Binding PduO with an antibody Fv

The target, the PduO protein: MALVTKDLSLDQAQSAIAAAIGKATELGCLSDIALVDAGANLKAFVRMDGALLGSIDVALKKARTARLFNLPSGTIGELSRPEGPLYGIEHSNGGLVSFGGGIPIADGDTVIGAIGVSGDSVENDQAIAQAGAEAIQRPPPR

The starting Fv, numbered sequentially along its heavy (H:) and light (L:) chains: VH: QVQLVQSGAEVKKPGASVKVSCKASGYTFDFDQTHWVRQAPGQGLEWMGYIMPDGDITKYNEKFRGKATMTSDTSASTAYMELSSLRSDDTAVYYCARFDLEHLALAYWGQGTTVTVSS VL: DIVMTQSPSTLSASVGDRVTITCKASQDILIILAWYQQKPGKAPKLLISDLSSFHSGVPSRFSGSGSGTEFTLTISSLQPDDFATYFCQQLWWVPFTFGQGTKLEIK

Here is the predicted structure of the unmutated complex.
Amino acid sequence: MALVTKDLSLDQAQSAIAAAIGKATELGCLSDIALVDAGANLKAFVRMDGALLGSIDVALKKARTARLFNLPSGTIGELSRPEGPLYGIEHSNGGLVSFGGGIPIADGDTVIGAIGVSGDSVENDQAIAQAGAEAIQRPPPR
Amino acid sequence: QVQLVQSGAEVKKPGASVKVSCKASGYTFDFDQTHWVRQAPGQGLEWMGYIMPDGDITKYNEKFRGKATMTSDTSASTAYMELSSLRSDDTAVYYCARFDLEHLALAYWGQGTTVTVSS
Amino acid sequence: DIVMTQSPSTLSASVGDRVTITCKASQDILIILAWYQQKPGKAPKLLISDLSSFHSGVPSRFSGSGSGTEFTLTISSLQPDDFATYFCQQLWWVPFTFGQGTKLEIK
Repeated sequence: MALVTKDLSLDQAQSAIAAAIGKATELGCLSDIALVDAGANLKAFVRMDGALLGSIDVALKKARTARLFNLPSGTIGELSRPEGPLYGIEHSNGGLVSFGGGIPIADGDTVIGAIGVSGDSVENDQAIAQAGAEAIQRPPPR
Repeated sequence: QVQLVQSGAEVKKPGASVKVSCKASGYTFDFDQTHWVRQAPGQGLEWMGYIMPDGDITKYNEKFRGKATMTSDTSASTAYMELSSLRSDDTAVYYCARFDLEHLALAYWGQGTTVTVSS
Repeated sequence: DIVMTQSPSTLSASVGDRVTITCKASQDILIILAWYQQKPGKAPKLLISDLSSFHSGVPSRFSGSGSGTEFTLTISSLQPDDFATYFCQQLWWVPFTFGQGTKLEIK
């Protein structure tokens, strides 16, 4: 019997992007926003007009990092400091981005994808990513 | 699962050196940190440092910098720790342990190598 | 260096008892802490990592909790195999220090 899992839908990805754009606009930010599916593959992407071109790849990699490790990309960054237990982890998986703005997305106990946001301060990128994730995230069953 | 087998017990005189080996077998993940931990007789555990050959990374507890030298031979799946200028207070059991990304902890341990330093 | 302080240093208990071992960090280590069991003459064995709620092969009577600076290991109903020395270790910041250990003895 094959393993059954859940995957991020296009409708969910579009809802997350809409919420992330709303938060970015509220903060006065121009962002690149990436959604990856359960396999850490790009599902949807938007670049707000005027957002930094260099943040396109960064947003995707933040999302991939979050999905691959099931942790916020900022948490991976804290663990990957020279004094931390994951120092050097950024060289793995074809390259990781290990600062804030990437957040895994769960449906109950199952991670179904992740969002990555780049283009402003780490704090703003994280807040924008959080707004996107919250738009579609469901709490675990009781 | 990773299995770690260490070299046998050593008896040394003060001023000598010793090189302890730690051979890994089984599945090898591409983020391989081998940690070294010592335990003096009747004492607790003391973290000495780690080596990760991929990325050429070595971290020492500053207490052991200059005393311990960690190296590896990736073709042999073996990590080494050399202790120099041995003193009687270097008498301890020395463990190697492998960091595991799933647990974010030292999940796999060698059997330990007893090093005894006496005149 | 982050100092890990375990309490108590020695704990006497009977089979079936519920026991709690505490580990305090000298500074915030988030949740990056591991618990190990060591029997005489043996290597330590990983019991619990705070990033995982359960480890394969570890009896369910073992549980860990805490965050920041204070962490606990609880054994809900002691079995004869549980009499050993227990160590915590922080893996937040090098050097990755251990607590001094808690010896759990038969009363």

All structures and binding effects described here were computed, not measured.

Design 1 combined H:Phe31Asp in CDR-H1 with H:Phe99Gln and H:Leu101Val in CDR-H3. On the target, whose residues carry no prefix, H:Phe31 had touched Leu86 and Ile89, H:Phe99 had touched Pro85 and Leu86, and H:Leu101 had touched Ile89. Predicted binding was much weaker than for the starting design, and the edits were dropped. The binder could not be placed reliably, so its new contacts were unknown. Smaller or more polar side chains probably covered this hydrophobic patch poorly, though no single edit could be blamed.

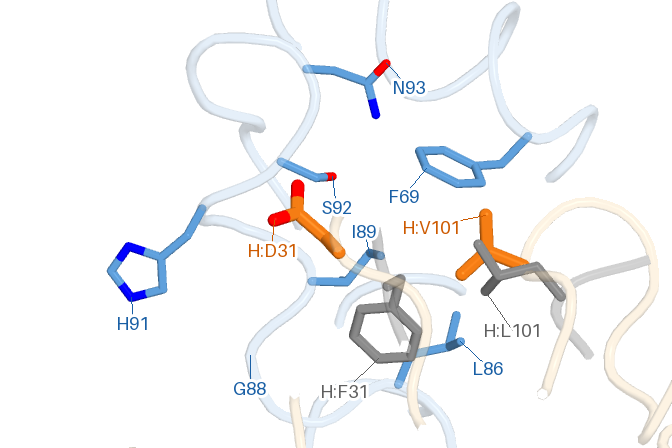
H:Phe31Asp and H:Leu101Val near Phe69, Leu86 and Ile89, with old side chains in gray, new ones in orange and target residues in blue. Dashes in these pictures mark polar contacts in a single prediction; the description keeps to bonds found in a majority of the models.

Design 2 made the single edit H:Met52Tyr in CDR-H2, where methionine had only grazed Tyr87 and Gly88. The predicted effect was strongly negative, and the starting design stayed. No dependable model of the complex emerged. A flexible methionine may fit beside this target loop where a broad, rigid ring cannot, so light contact need not mean spare room.

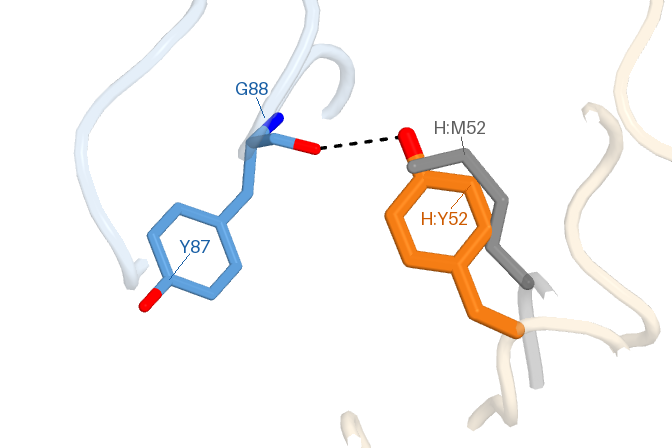
H:Met52Tyr beside the target's Tyr87 and Gly88.

Design 3 carried H:Phe31Glu, H:Met52Phe and, in CDR-L3, L:Trp93Arg. H:Phe31 had rested on Leu86 and Ile89, H:Met52 had brushed Tyr87 and Gly88, and L:Trp93 had lain against Glu83. Compared with the start, predicted binding was far weaker, and nothing was kept. With the binder's placement uncertain, there was no evidence that arginine paired with Glu83. An acid at H:31 and a ring at H:52 echoed the earlier designs, and either might have contributed.

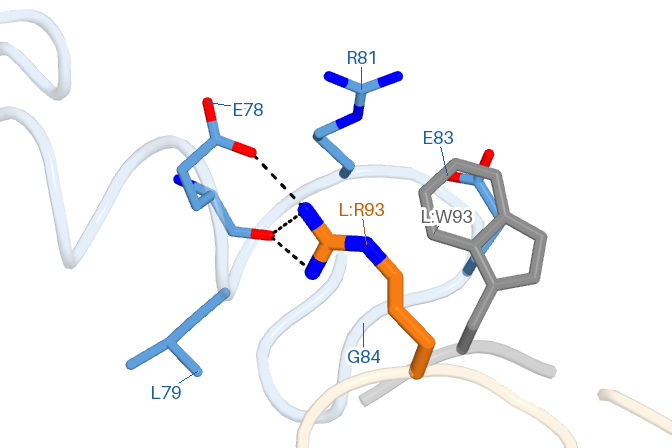
L:Trp93Arg with the target's Glu78, Arg81 and Glu83.

Design 4 introduced H:Leu104Ile in CDR-H3, where leucine had touched Leu86. Predicted binding was stronger, making this the best design so far. Isoleucine touched Pro85 instead, and H:Phe31 gained contact with Tyr87. Isoleucine is similarly hydrophobic but branches closer to the backbone, so the gain probably came from a better match in shape.

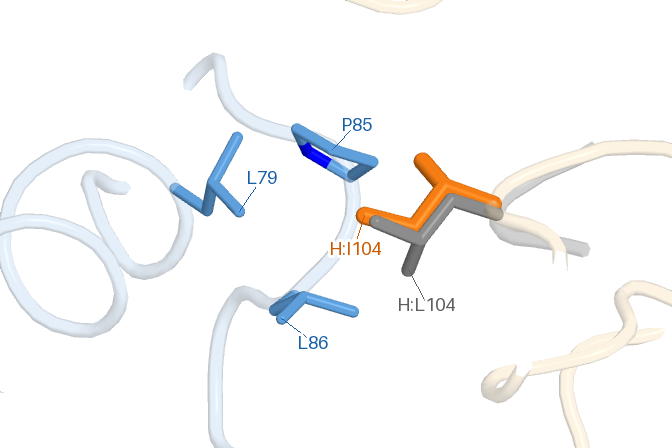
H:Leu104Ile among the target's Leu79, Pro85 and Leu86.

Design 5 added H:Met52Phe and H:Phe99His to design 4. The methionine had skimmed Tyr87, while the phenylalanine had covered Pro85 and Leu86. This pair had a large negative predicted effect and was discarded. The new contacts could not be established. Histidine retains a ring but is more polar, perhaps a poor match for proline and leucine, although crowding at H:52 could also explain the loss.

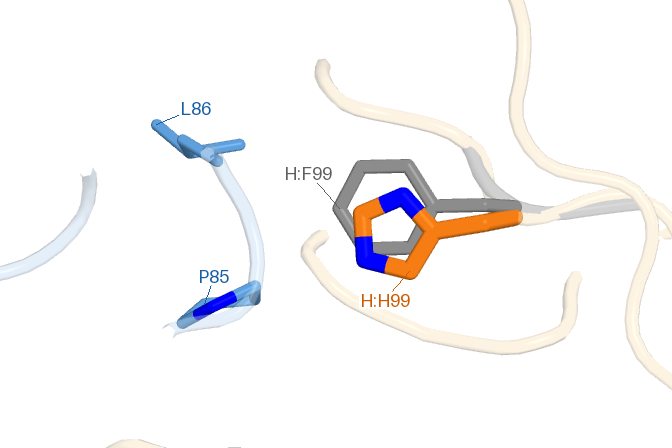
H:Phe99His, overlaid on the earlier design's pose, by the target's Pro85 and Leu86.

Design 6 brought together H:Gln33Ile in CDR-H1, H:Lys59Trp in CDR-H2 and L:Trp92His in CDR-L3. H:Gln33 had hydrogen-bonded to the Pro85 backbone, H:Lys59 had bonded to the Pro82 backbone and touched Tyr87, and L:Trp92 had leaned on Leu79. Binding was predicted to be much weaker, so design 4 stood. No trustworthy bound arrangement was found. An isoleucine side chain cannot hydrogen-bond, tryptophan lacks lysine's flexible reach, and histidine offers less nonpolar surface than tryptophan; any of these could have mattered.

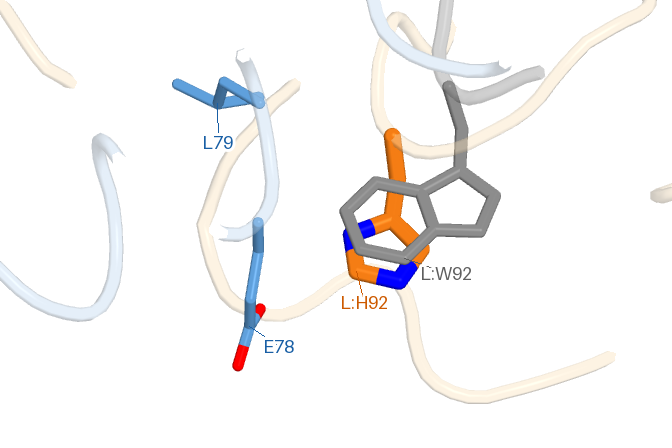
L:Trp92His next to the target's Glu78 and Leu79.

Design 7 combined H:Gly55Gln in CDR-H2, L:Leu51Phe in CDR-L2 and L:Trp93Thr. Neither H:Gly55 nor L:Leu51 had consistently reached the target, whereas L:Trp93 had touched Glu83. The predicted effect relative to design 4 was positive, and all three edits were carried forward. H:Gln55 now met His91, L:Phe51 met Leu71, and L:Thr93 hydrogen-bonded to Arg81. In addition, H:Ile104 reached Leu79 and the L:Trp92 backbone bonded to Arg81. Larger side chains apparently widened the interface while threonine gave arginine a polar partner, but their contributions could not be separated.

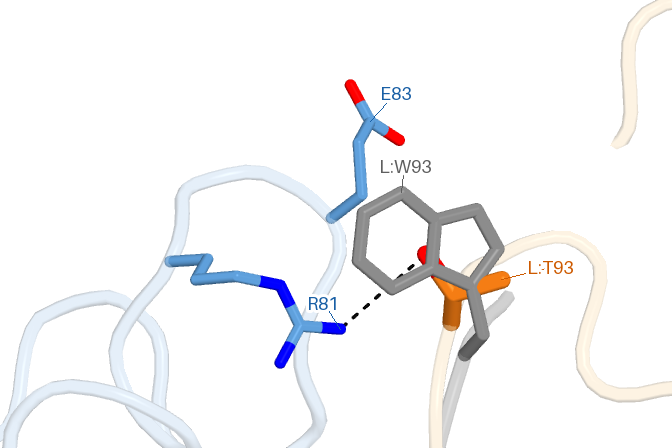
L:Trp93Thr with the target's Arg81 and Glu83.

Design 8 made the edit L:Phe96Thr in CDR-L3, where the ring had lain over Gly84 and Pro85. Predicted binding weakened, leaving design 7 the best design so far. Threonine made no lasting contact with the target. Glycine leaves the backbone accessible and proline presents a nonpolar ring, a surface that likely suited phenylalanine and lay beyond threonine's reach.

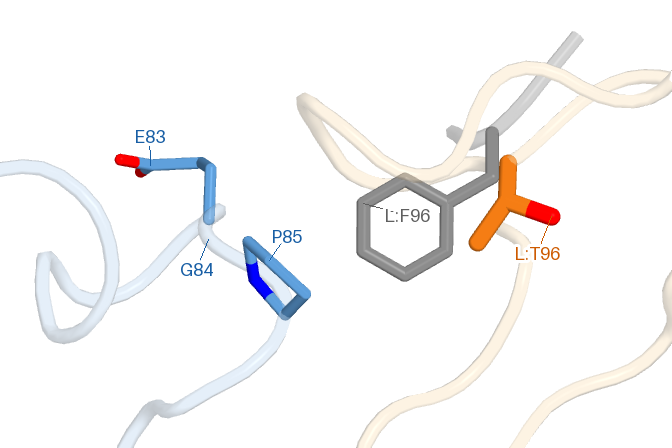
L:Phe96Thr by the target's Glu83, Gly84 and Pro85.

Design 9 paired H:Gln33Tyr with L:Val94Ile in CDR-L3. The glutamine had bonded to the Pro85 backbone, and the valine had touched Glu83 and shared a backbone-to-backbone hydrogen bond with it. Predicted binding was stronger than for design 7, and both edits were kept. H:Tyr33 hydrogen-bonded to the backbone of Leu86, Tyr87 and Ile89 and nestled against Leu86 and Tyr87, while L:Ile94 preserved valine's contacts. H:Phe31 shifted from Leu86, Tyr87 and Ile89 to His91 and Ser92, and H:Met52 settled against Gly88. Tyrosine's combination of ring and hydroxyl offered a plausible explanation, although the isoleucine may also have helped.

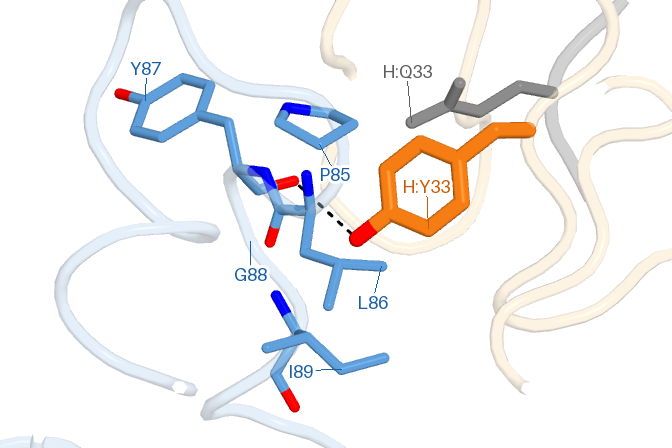
H:Gln33Tyr along the target's Pro85 to Ile89 segment.

Design 10 carried H:Gln55Thr, H:Leu101Trp and L:Ile94Glu. In design 9, H:Gln55 had touched and hydrogen-bonded to His91, H:Leu101 had contacted Phe69 and Leu86, and L:Ile94 had held Glu83. The predicted effect was strongly negative, and the edits were set aside. Threonine lost His91, tryptophan retained only Phe69, and glutamate kept both the contact and the backbone bond with Glu83. H:Phe31 also picked up Ile89, and L:Thr93 touched Glu83. The lost contacts, or repulsion between the neighboring glutamates, may have outweighed these additions.

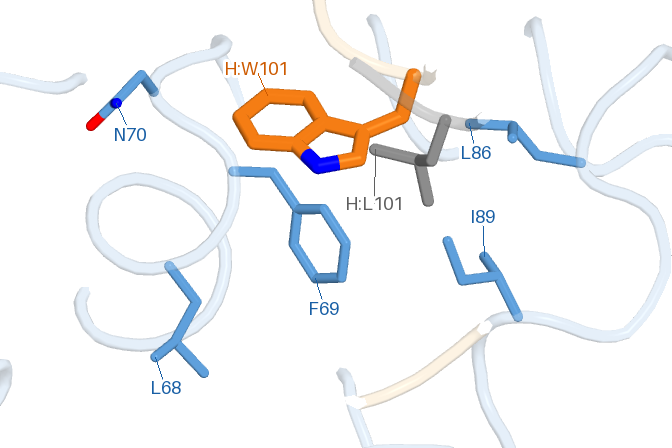
H:Leu101Trp near the target's Phe69, Leu86 and Ile89.

Design 11 altered CDR-L3 with L:Thr93Tyr and L:Phe96Leu. Threonine had bonded to Arg81, and phenylalanine had covered Gly84 and Pro85. Much weaker binding was predicted, so design 9 remained. Tyrosine lay against Glu83 without the Arg81 bond, and leucine only brushed Pro85. H:Tyr50 gained contact with Pro85 and bonds to the Gly84 and Tyr87 backbone, while H:Met52 lost Gly88. These new interactions seemingly could not replace what the original pair had supplied.

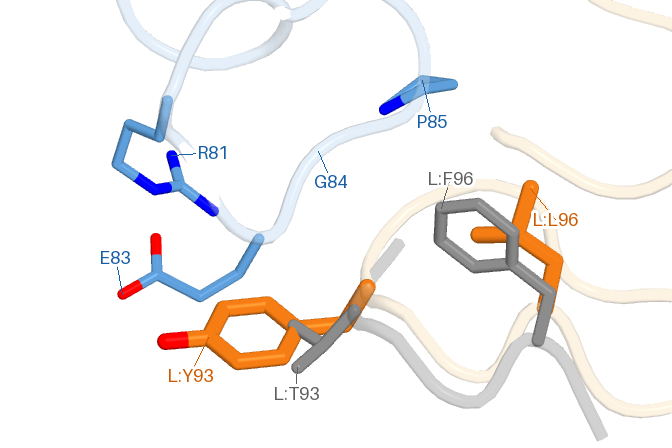
L:Phe96Leu and L:Thr93Tyr with the target's Arg81, Glu83, Gly84 and Pro85.

Design 12 made the single edit H:Tyr33Val, replacing the residue that had touched Leu86 and Tyr87 and bonded to their backbone and that of Ile89. Predicted binding was far weaker than for design 9, and tyrosine stayed. Valine had no stable contact, H:Phe31 left His91 and Ser92 for Leu86 and Ile89, and H:Met52 lost Gly88. This edit isolated the importance of H:33, where a short, nonpolar side chain presumably could neither reach the loop nor bond to it.

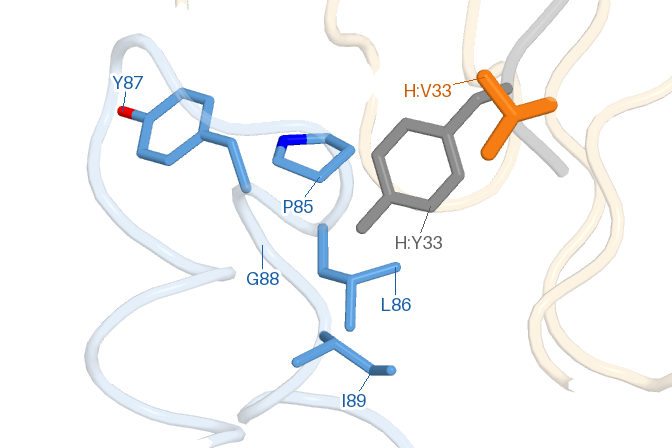
H:Tyr33Val beside the target's Leu86, Tyr87 and Ile89.

Design 13 combined H:Tyr33His, L:Ile32Met in CDR-L1 and L:Phe96His. H:Tyr33 had engaged Leu86, Tyr87 and Ile89, L:Ile32 had touched the helical Leu79, and L:Phe96 had rested on Gly84 and Pro85. Together they had a large negative predicted effect, and design 9 was retained. H:His33 bonded to the Pro85 and Tyr87 backbone and touched Leu86, L:Met32 kept Leu79, and L:His96 merely skimmed Glu83 through Pro85. H:Phe31 traded His91 for Ile89, L:Trp92 lost Glu78, and L:Thr93 lost its Arg81 bond. The smaller, more polar rings may have fitted loosely, though a cost from methionine could not be excluded.

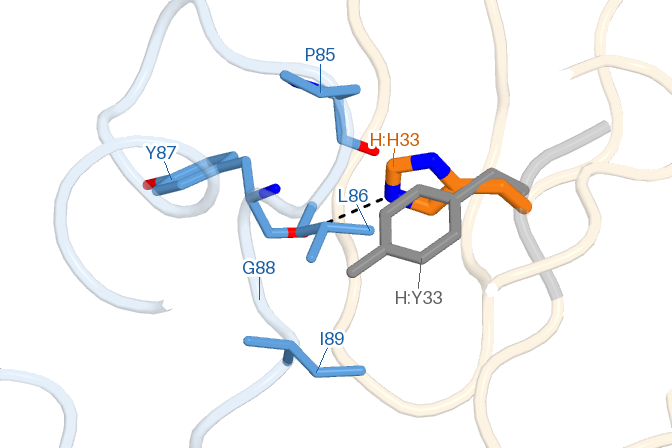
H:Tyr33His near the target's Pro85, Leu86 and Tyr87.

Design 14 introduced H:Lys59Val, where lysine had been touching Tyr87. Predicted binding was essentially unchanged, and design 9 remained the best design so far. Valine made no persistent contact, suggesting that lysine, already without its earlier bond to Pro82, contributed little in this setting.

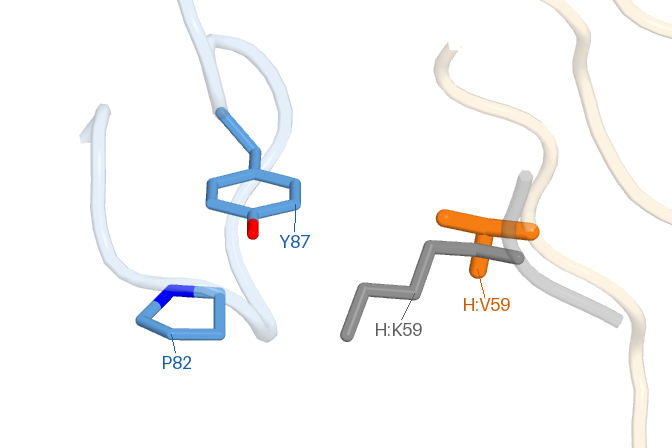
H:Lys59Val with the target's Pro82 and Tyr87.

Design 15 carried H:Gln55Tyr, H:Phe99Arg and H:Leu101Arg. H:Gln55 had bonded to His91, H:Phe99 had covered Pro85 and Leu86, and H:Leu101 had touched Phe69 and Leu86. Against design 9, predicted binding was much weaker, and the edits were dropped. The modelled complex was too uncertain to show contacts. Burying arginine charges against a nonpolar patch was a likely cost, although the edit at H:55 could have added to it.

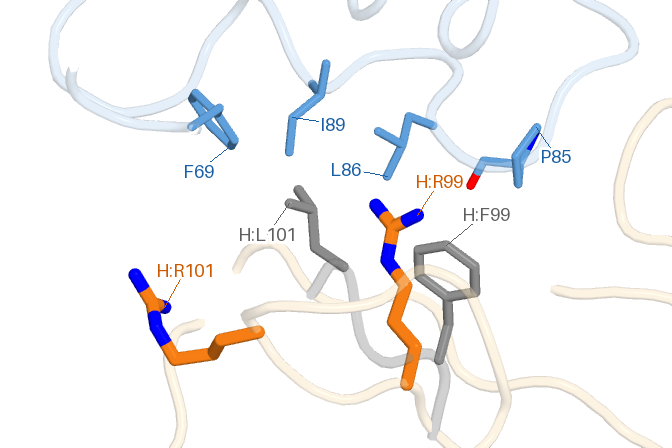
H:Leu101Arg and H:Phe99Arg, overlaid on the earlier design's pose, near the target's Phe69, Pro85, Leu86 and Ile89.

Design 9 was the best overall, carrying H:Gln33Tyr, H:Gly55Gln, H:Leu104Ile, L:Leu51Phe, L:Trp93Thr and L:Val94Ile. Its predicted binding was much stronger than that of the starting design, and its interface was modelled with moderate confidence.

Its sequence: VH: QVQLVQSGAEVKKPGASVKVSCKASGYTFDFDYTHWVRQAPGQGLEWMGYIMPDQDITKYNEKFRGKATMTSDTSASTAYMELSSLRSDDTAVYYCARFDLEHIALAYWGQGTTVTVSS VL: DIVMTQSPSTLSASVGDRVTITCKASQDILIILAWYQQKPGKAPKLLISDFSSFHSGVPSRFSGSGSGTEFTLTISSLQPDDFATYFCQQLWTIPFTFGQGTKLEIK

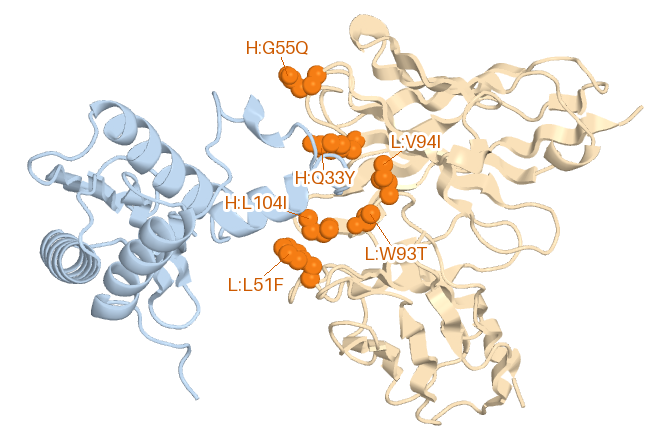
The whole final complex, with the target in pale blue, the binder in pale orange and side chains that differ from the start as orange spheres.

The predictions favored a binder that covered the nonpolar surface of the target's Arg81 to Gly88 loop while hydrogen-bonding to its backbone. Single edits gave the clearest support for tyrosine at H:33, phenylalanine at L:96, isoleucine at H:104 and flexible methionine at H:52. Combined edits suggested keeping hydrophobic residues at H:31, H:99, H:101 and L:94, with glutamine at H:55 for His91, threonine at L:93 for Arg81 and phenylalanine at L:51 for Leu71. H:59 tolerated valine. The predictions disfavored short side chains at H:33 and L:96 and aromatic rings at H:52, and, less certainly, acids at H:31 or L:94 and polar or charged residues where CDR-H3 met Phe69, Pro85 and Leu86.